# Designing a minibinder against SinR

The binder covers a largely hydrophobic, mostly helical surface of the HTH-type transcriptional regulator SinR, bordered by loops and polar side chains. It is a 93-residue minibinder that lays its first helix along this surface.

Target sequence: MIGDVLKKTRAIYGYKATEMSSMLGISNSYLSEIENNKKQPSLELLQRYSEILGVRLSSLILLSENLEDATKRNKSQEFIKKMMLGLINSMSKDKGAFDESE

Starting binder: SDDAARRLRIRAFRADMTALEVFREFVLEAEAARREAHRSGSTAEERERRRRERVRRAPRRLDELEAEIKGAGLETPLSRRIFAKLRAYARTL

This is the structural model for those sequences.
Amino acid sequence: MIGDVLKKTRAIYGYKATEMSSMLGISNSYLSEIENNKKQPSLELLQRYSEILGVRLSSLILLSENLEDATKRNKSQEFIKKMMLGLINSMSKDKGAFDESE
Amino acid sequence: SDDAARRLRIRAFRADMTALEVFREFVLEAEAARREAHRSGSTAEERERRRRERVRRAPRRLDELEAEIKGAGLETPLSRRIFAKLRAYARTL
């Protein structure tokens, strides 16, 4: 779940996978596992993402919380999460559309 | 250049994400204030008085938050829409 978000955000920033793994201090294979949702990033790793991307850790935690209980309580938090996801999805698509304009 | 376009994209993303983060904190603060009032065993009259206080204070708080965004150079079309939504939300506190 969070892997798609992290991959799309990397695309917004224009970092190659090798550049991102170097900045995070992890292997390329581990980054691939995270971005493909095969492994969950630790809280320490999310903190490094927070520093690199300029996004609050609390936002990354919100984006990593899943579906199991969207109705559990906090419809306002789920609405905000959806707005954050929409921003990420929109801006990662614009990068691709720009490349195709040539 | 590609570097210039990339830097602008990153800045816009950070600005828009910051506005959403401010929105989240405002909502969390408002929800916490409402839970505090109910937890104290307050009457309906006391809850209504506290609600009116929150509604009265909210425009100033939102103006202050938006000014911080502007002062940091983070104002975007999205942030303006977010604060419009926050002001509408504040009328329903």
């Amino acid at each position: 779940m969070i892997g798609d978000v992290l991959k799309k955000t990397r695309a917004i920033y224009g970092y190659k996978a090798t550049e991102m793994s170097s900045m995070l201090g992890i292997s390329n294979s581990y980054l691939s596992e995270i971005e493909n949702n095969k492994k969950q990033p630790s809280l320490e790793l999310l903190q490094r993402y927070s520093e690199i991307l300029g996004v609050r850790l609390s936002s990354l935690i919100l984006l990593s919380e899943n579906l199991e209980d969207a109705t559990k309580r906090n419809k306002s938090q789920e609405f905000i999460k959806k707005m954050m996801l929409g921003l990420i999805n929109s801006m990662s698509k614009d990068k691709g559309a720009f490349d195709e304009s040539e | 250049s590609d570097d210039a376009a990339r830097r602008l994209r990153i800045r816009a993303f950070r600005a828009d994400m910051t506005a959403l983060e401010v929105f989240r904190e405002f909502v969390l603060e408002a929800e916490a204030a409402r839970r505090e009032a109910h937890r104290s065993g307050s009457t309906a009259e006391e809850r209504e008085r506290r609600r009116r206080e929150r509604v009265r204070r909210a425009p100033r708080r939102l103006d202050e938050l938006e000014a911080e965004i502007k002062g940091a150079g983070l104002e975007t079309p999205l942030s303006r829409r977010i604060f419009a939504k926050l002001r509408a939300y504040a009328r329903t506190l």

All structures and binding effects here are predictions, and none is measured. Each candidate is made from the best design so far and compared with it. Replacements are always in the binder, and target residues are marked as the target's or SinR's.

## 1. Ala12Glu, Phe13Tyr and Leu78Phe

With Ala12Glu, Phe13Tyr and Leu78Phe, predicted affinity is much lower. Phe13, in the first helix, sits among SinR's Thr9, Ile12, Tyr13, Val55, Leu87, Ile88 and Met91. Tyrosine adds a hydrogen bond to target Thr9 but loses target Leu87 and Ile88, so its hydroxyl may suit this greasy pocket poorly. Glu12 stays peripheral, while Phe78, in the third helix, meets target Leu87 and Phe98. The effects cannot be separated.

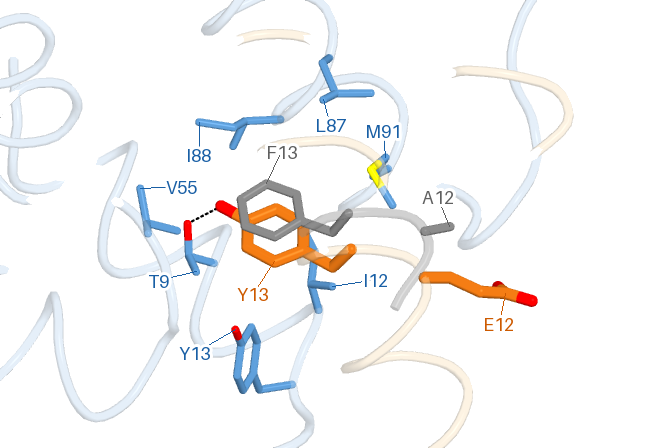
Phe13Tyr and Ala12Glu near target Thr9, Tyr13, Leu87 and Met91, with old side chains gray, new ones orange and target residues blue. Here and below, any dashes link polar atoms that lie close in one sampled model; the discussion ignores those that don't recur across predictions.

## 2. Leu20Asn

Leu20Asn gives a far poorer predicted binder. Leucine, midway along the first helix, lies against SinR's Met83 and Met84, whereas asparagine reaches only Met84. A polar amide is probably a bad match for these methionines.

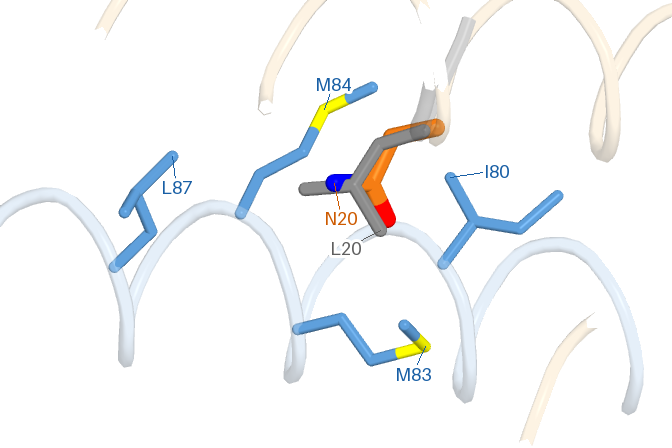
Leu20Asn beside target Ile80, Met83, Met84 and Leu87.

## 3. Arg24Tyr and Ser40Ala

The predicted effect of Arg24Tyr with Ser40Ala is positive. Arg24 hydrogen-bonds to SinR's Gln77 and Ser58 backbone and touches its Leu62 and Ile80. Tyrosine gives up the bonds but rests against all these residues, and its ring may cover the nonpolar patch better. Position 40 has no lasting target contact, although an indirect contribution remains possible. Both replacements are carried forward.

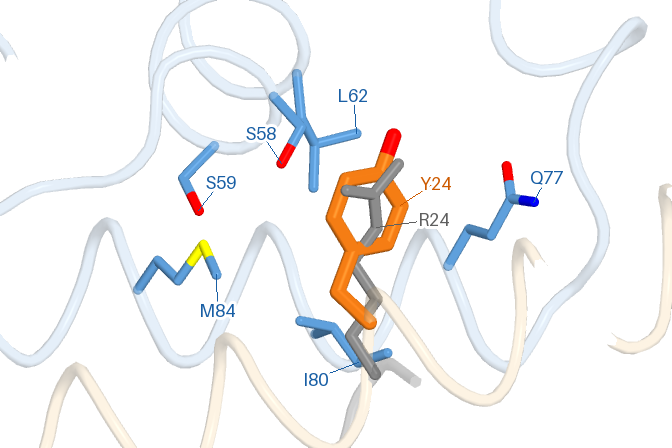
Arg24Tyr among target Ser58, Leu62, Gln77 and Ile80.

## 4. Glu21Met

Glu21Met is predicted to destabilize the complex. Glu21 forms a salt bridge with SinR's loop residue Arg56 and hydrogen-bonds to that residue's backbone and to target Ser59. Methionine fills the space and reaches target Ser58 and Met84, but this packing apparently cannot make up for the lost polar bonds.

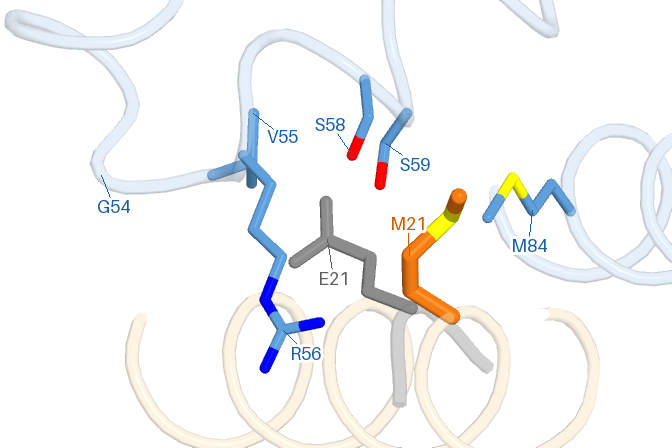
Glu21Met near target Arg56, Ser58, Ser59 and Met84.

## 5. Phe23Leu and Glu25Gln

Predicted affinity is lower with Phe23Leu and Glu25Gln. The Phe23 ring lies against SinR's Phe79 and Ile80, while leucine only grazes Ile80. Gln25 also lacks the hydrogen bond that Glu25 makes to target Ser58. Either loss could contribute.

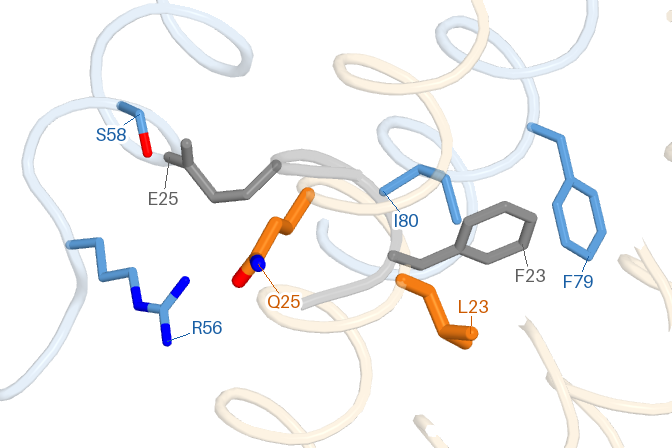
Phe23Leu and Glu25Gln with target Arg56, Ser58, Phe79 and Ile80.

## 6. Phe13Met

Phe13Met is predicted to be strongly damaging. Of the pocket that surrounds phenylalanine, methionine touches only SinR's Tyr13 and Met91. Being hydrophobic seems insufficient here: a thin, flexible chain does not fill the space as a broad ring does.

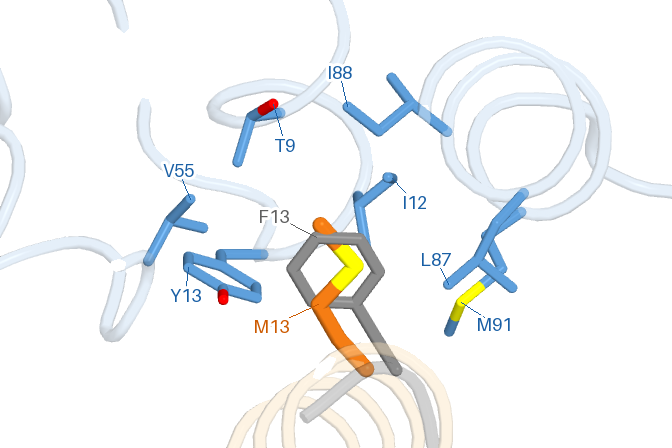
Phe13Met with target Tyr13, Val55, Ile88 and Met91.

## 7. Phe13Met, Leu20Met and Phe23Leu

Combining Phe13Met, Leu20Met and Phe23Leu gives a much poorer predicted binder. The original side chains form a hydrophobic stripe running from SinR's Tyr13 past its Met84 to its Phe79. This candidate cannot be placed reliably on the target, so its new contacts are unknown. Phe13Met is very costly alone and may be enough to explain the result.

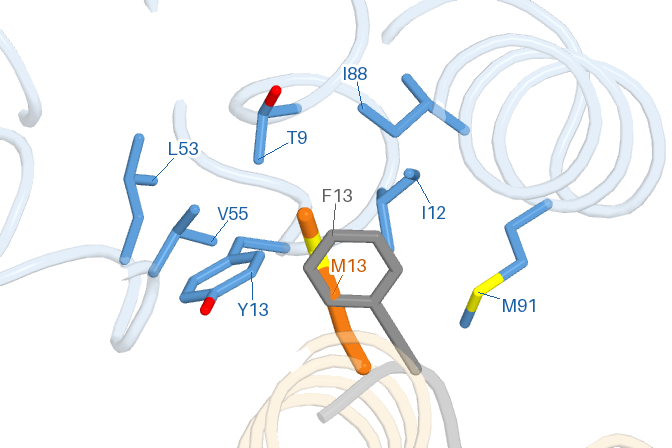
Phe13Met near target Ile12, Tyr13, Val55 and Met91.

## 8. Arg14Lys and Tyr24Met

Together, Arg14Lys and Tyr24Met have a negative predicted effect. Lys14 settles against SinR's Tyr13, which Arg14 only brushes. Met24 keeps target Ser58, Leu62 and Ile80 but trades Gln77 for Ser59. Losing the ring may matter, though neither replacement is tested alone.

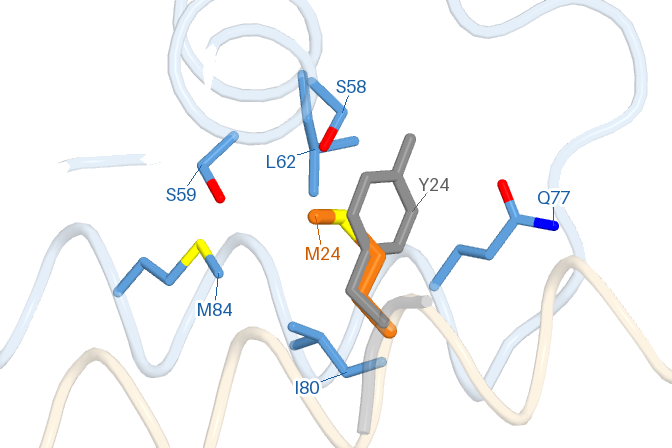
Tyr24Met among target Ser58, Ser59, Leu62, Gln77 and Ile80.

## 9. Ile10Phe and Glu21Thr

Ile10Phe with Glu21Thr lowers predicted affinity sharply. Position 10 contacts SinR's Tyr13 with either side chain. Thr21 keeps the hydrogen bond to target Ser59 but loses both the salt bridge and the backbone bond to target Arg56. Threonine is probably too short for this site, although Phe10 may share the cost.

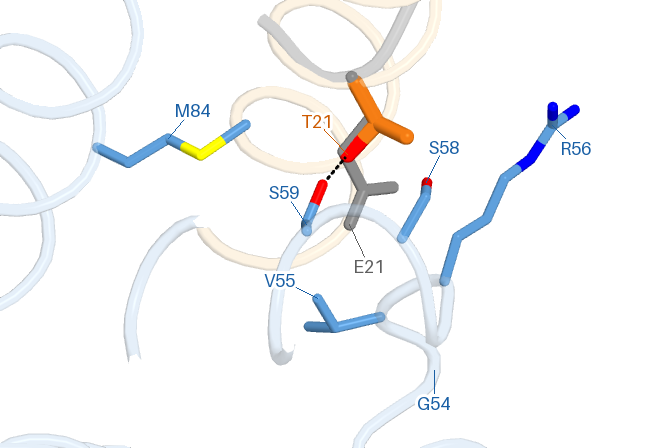
Glu21Thr beside target Arg56 and Ser59.

## 10. Glu21Gln and Glu31Gln

Glu21Gln and Glu31Gln are predicted to be tolerated, with essentially no change, and are not carried forward. Gln21 retains the hydrogen bond to SinR's Arg56 backbone, while binder Glu25 takes over the salt bridge. Position 31 switches its hydrogen bond from target Asn74 to Gln77. This suggests that reach and backbone bonding matter more at position 21 than charge itself, at least with another acid nearby.

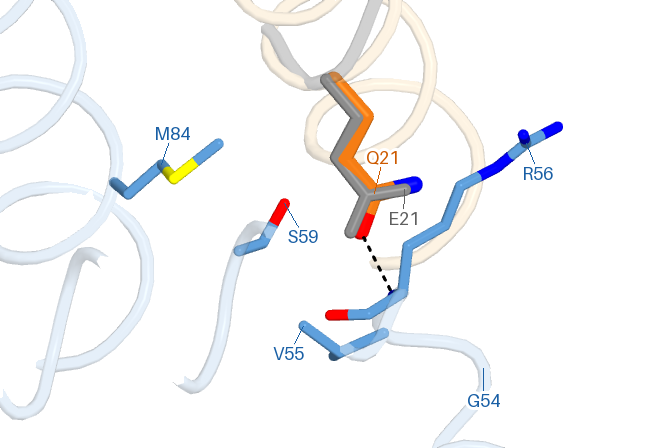
Glu21Gln beside target Val55, Arg56 and Ser59.

## 11. Glu21Trp and Lys85Phe

Glu21Trp and Lys85Phe are predicted to destabilize the complex greatly. Tryptophan covers SinR's Arg56, Ser58 and Ser59 without making any of glutamate's polar bonds. In the third helix, Phe85 touches target Phe79 just as lysine does. The clearer loss is at position 21, where bulk seems no substitute for hydrogen bonding.

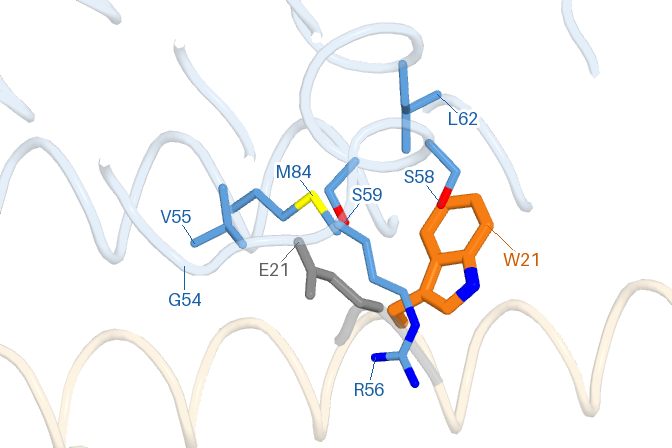
Glu21Trp near target Arg56, Ser58 and Ser59.

## 12. Phe23Leu

On its own, Phe23Leu makes a poorer predicted binder. Leucine holds on to SinR's Ile80 but loses its Phe79, and binder Lys85 loses that contact too. The larger aromatic side chain probably spans this patch better. Candidate 5 therefore does not need Glu25Gln to explain its decline.

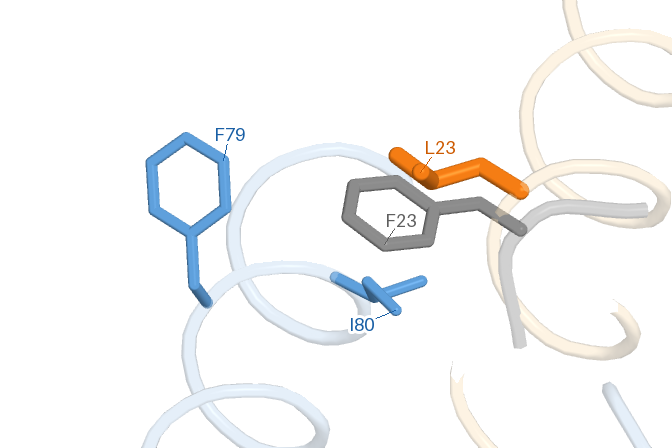
Phe23Leu beside target Phe79 and Ile80.

## 13. Ile10Met, Glu21Asp and Tyr24Gln

The predicted effect of Ile10Met, Glu21Asp and Tyr24Gln is strongly negative. Met10 still meets SinR's Tyr13. Asp21 keeps the charge and the bond to target Ser59 but, one carbon shorter, loses the salt bridge and backbone bond to target Arg56. Gln24 retains only target Leu62 from the patch that tyrosine covers. Both of these losses plausibly contribute.

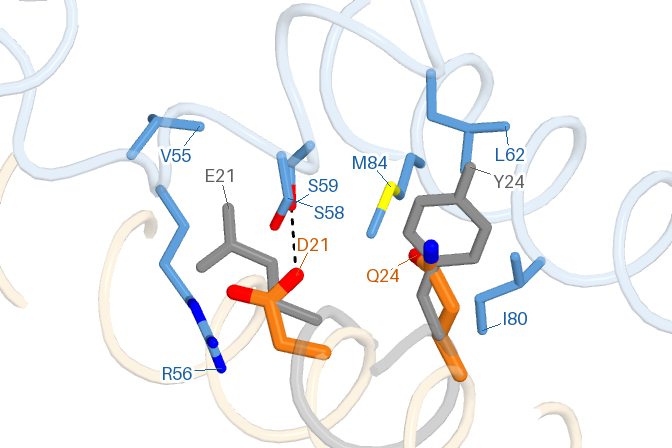
Tyr24Gln and Glu21Asp with target Arg56, Ser59, Leu62 and Ile80.

## 14. Phe13Gln

Predicted affinity is far lower with Phe13Gln. Glutamine makes no persistent contact with the pocket that phenylalanine fills, and the binder shifts on SinR. Binder Arg9, Ile10 and Met17 also lose contacts, suggesting that the ring anchors this whole stretch of helix.

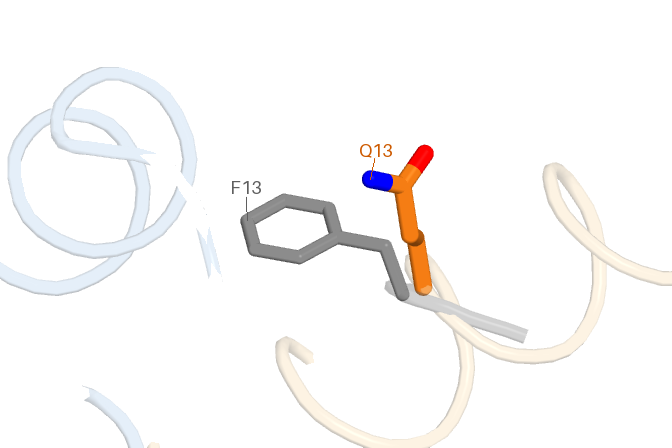
Phe13Gln, with the old binder laid onto the new pose and no target residue close enough to be drawn.

## 15. Leu20Tyr, Glu21Leu and Glu25Tyr

Leu20Tyr, Glu21Leu and Glu25Tyr are together predicted to be very damaging. Tyr20 keeps SinR's Met83 and Met84 and adds its Leu87. However, Leu21 cannot bond to target Arg56 or Ser59, and Tyr25 loses the hydrogen bond to target Ser58. Removing both acids from this polar edge probably outweighs any extra packing.

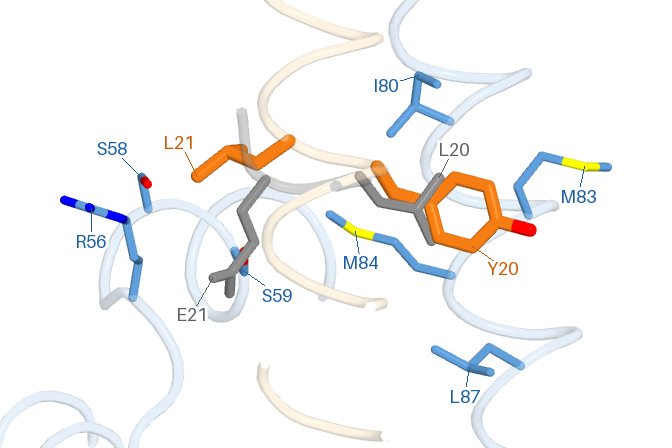
Glu21Leu and Leu20Tyr near target Arg56, Ser59, Met83, Met84 and Leu87.

## 16. Glu21Lys and Leu28Met

Glu21Lys with Leu28Met yields a far poorer predicted binder. Lysine leaves SinR's Arg56 and Ser59 and hydrogen-bonds to its Ser58 instead, perhaps repelled by the arginine's positive charge. Position 28 only skims the area around target Gln77 in either form, so the charge reversal is the likelier cause.

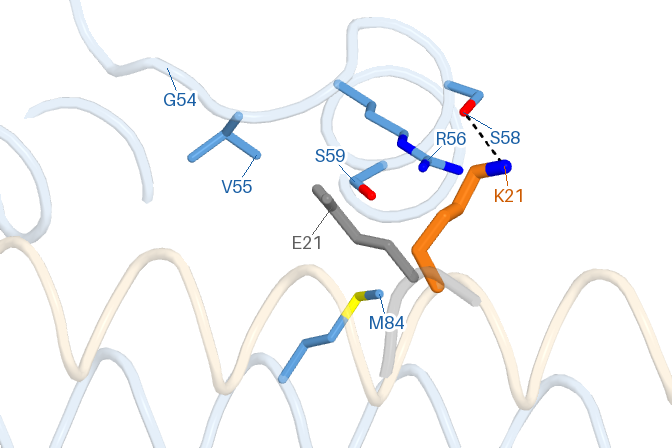
Glu21Lys near target Arg56, Ser58 and Ser59.

## 17. Asp16Asn

Asp16Asn is predicted to be advantageous and is carried forward. Both side chains lie against SinR's Leu87, so the direct contact does not explain the gain. A neutral amide may be easier to hold beside leucine than a charged carboxylate. Elsewhere, binder Met17 regains target Val55, Tyr24 bonds to target Gln77 and Glu25 pairs with target Arg56, while a few other contacts lapse.

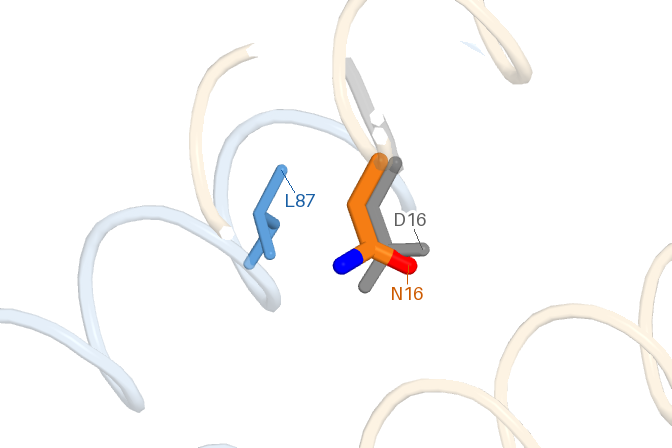
Asp16Asn beside target Leu87.

## 18. Leu20Ala, Glu21Leu and Tyr89Lys

With Leu20Ala, Glu21Leu and Tyr89Lys, the predicted effect is large and negative. Ala20 loses SinR's Met83, and Leu21 again forfeits the polar bonds to its Arg56 and Ser59. In the third helix, Lys89 keeps target Phe79 but loses tyrosine's hydrogen bond to the target Ser76 backbone. The first two losses echo candidates 2 and 4, but their shares are unknown.

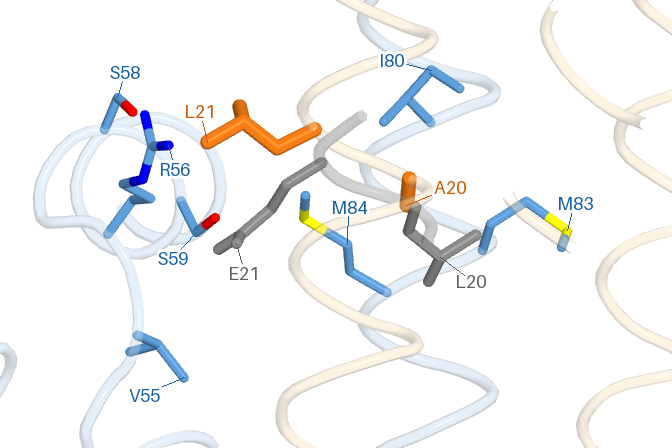
Glu21Leu and Leu20Ala near target Arg56, Ser59, Met83 and Met84.

## 19. Ala12Arg, Ile69Thr and Tyr89Glu

Predicted affinity is higher with Ala12Arg, Ile69Thr and Tyr89Glu, and all are kept. Arg12, like alanine, only grazes SinR's Met91, and position 69, in the second helix, stays off the interface. Glu89 keeps target Phe79 but loses target Ser76. Binder Leu20 and Phe23 gain target Ile80 and Phe79, respectively. The replaced residues' contacts do not explain the improvement, and none can be credited alone.

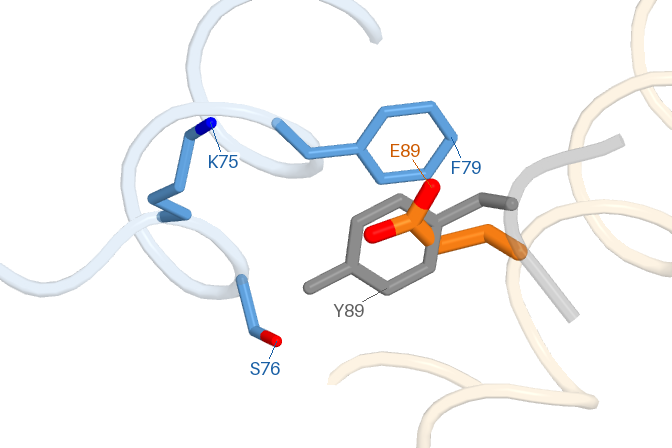
Tyr89Glu near target Lys75, Ser76 and Phe79.

## What SinR wants from a binder

Candidate 19 is the best design overall, carrying Ala12Arg, Asp16Asn, Arg24Tyr, Ser40Ala, Ile69Thr and Tyr89Glu. Its predicted affinity is far higher than that of the starting binder, and its interface is modelled with confidence.

Final binder: SDDAARRLRIRRFRANMTALEVFYEFVLEAEAARREAHRAGSTAEERERRRRERVRRAPRRLDELEAETKGAGLETPLSRRIFAKLRAEARTL

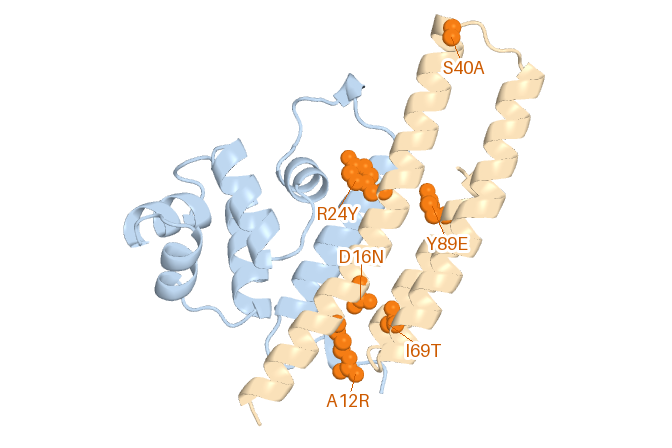
The whole final complex, with the target pale blue, the binder pale orange and side chains that differ from the start as orange spheres.

The predictions favor a hydrophobic stripe along the binder's first helix. Its anchor is Phe13, in the pocket formed by SinR's Tyr13, Val55, Ile88 and their neighbors. Leu20 covers target Met83 and Met84, and Phe23 spans target Phe79 and Ile80. Met17 also belongs to the stripe, though it is never varied. Tyrosine at position 24, over target Leu62 and Ile80, appears in the favored designs but is never tested in isolation.

Beside the stripe, the predictions favor a polar side chain at position 21 long enough to bond to SinR's Arg56 backbone: glutamate, or apparently glutamine with Glu25 nearby. At position 16, next to target Leu87, they prefer neutral asparagine to aspartate.

They argue against giving up the phenylalanines at 13 and 23, shrinking Leu20 or making it polar, and placing a short, hydrophobic or positively charged side chain at position 21.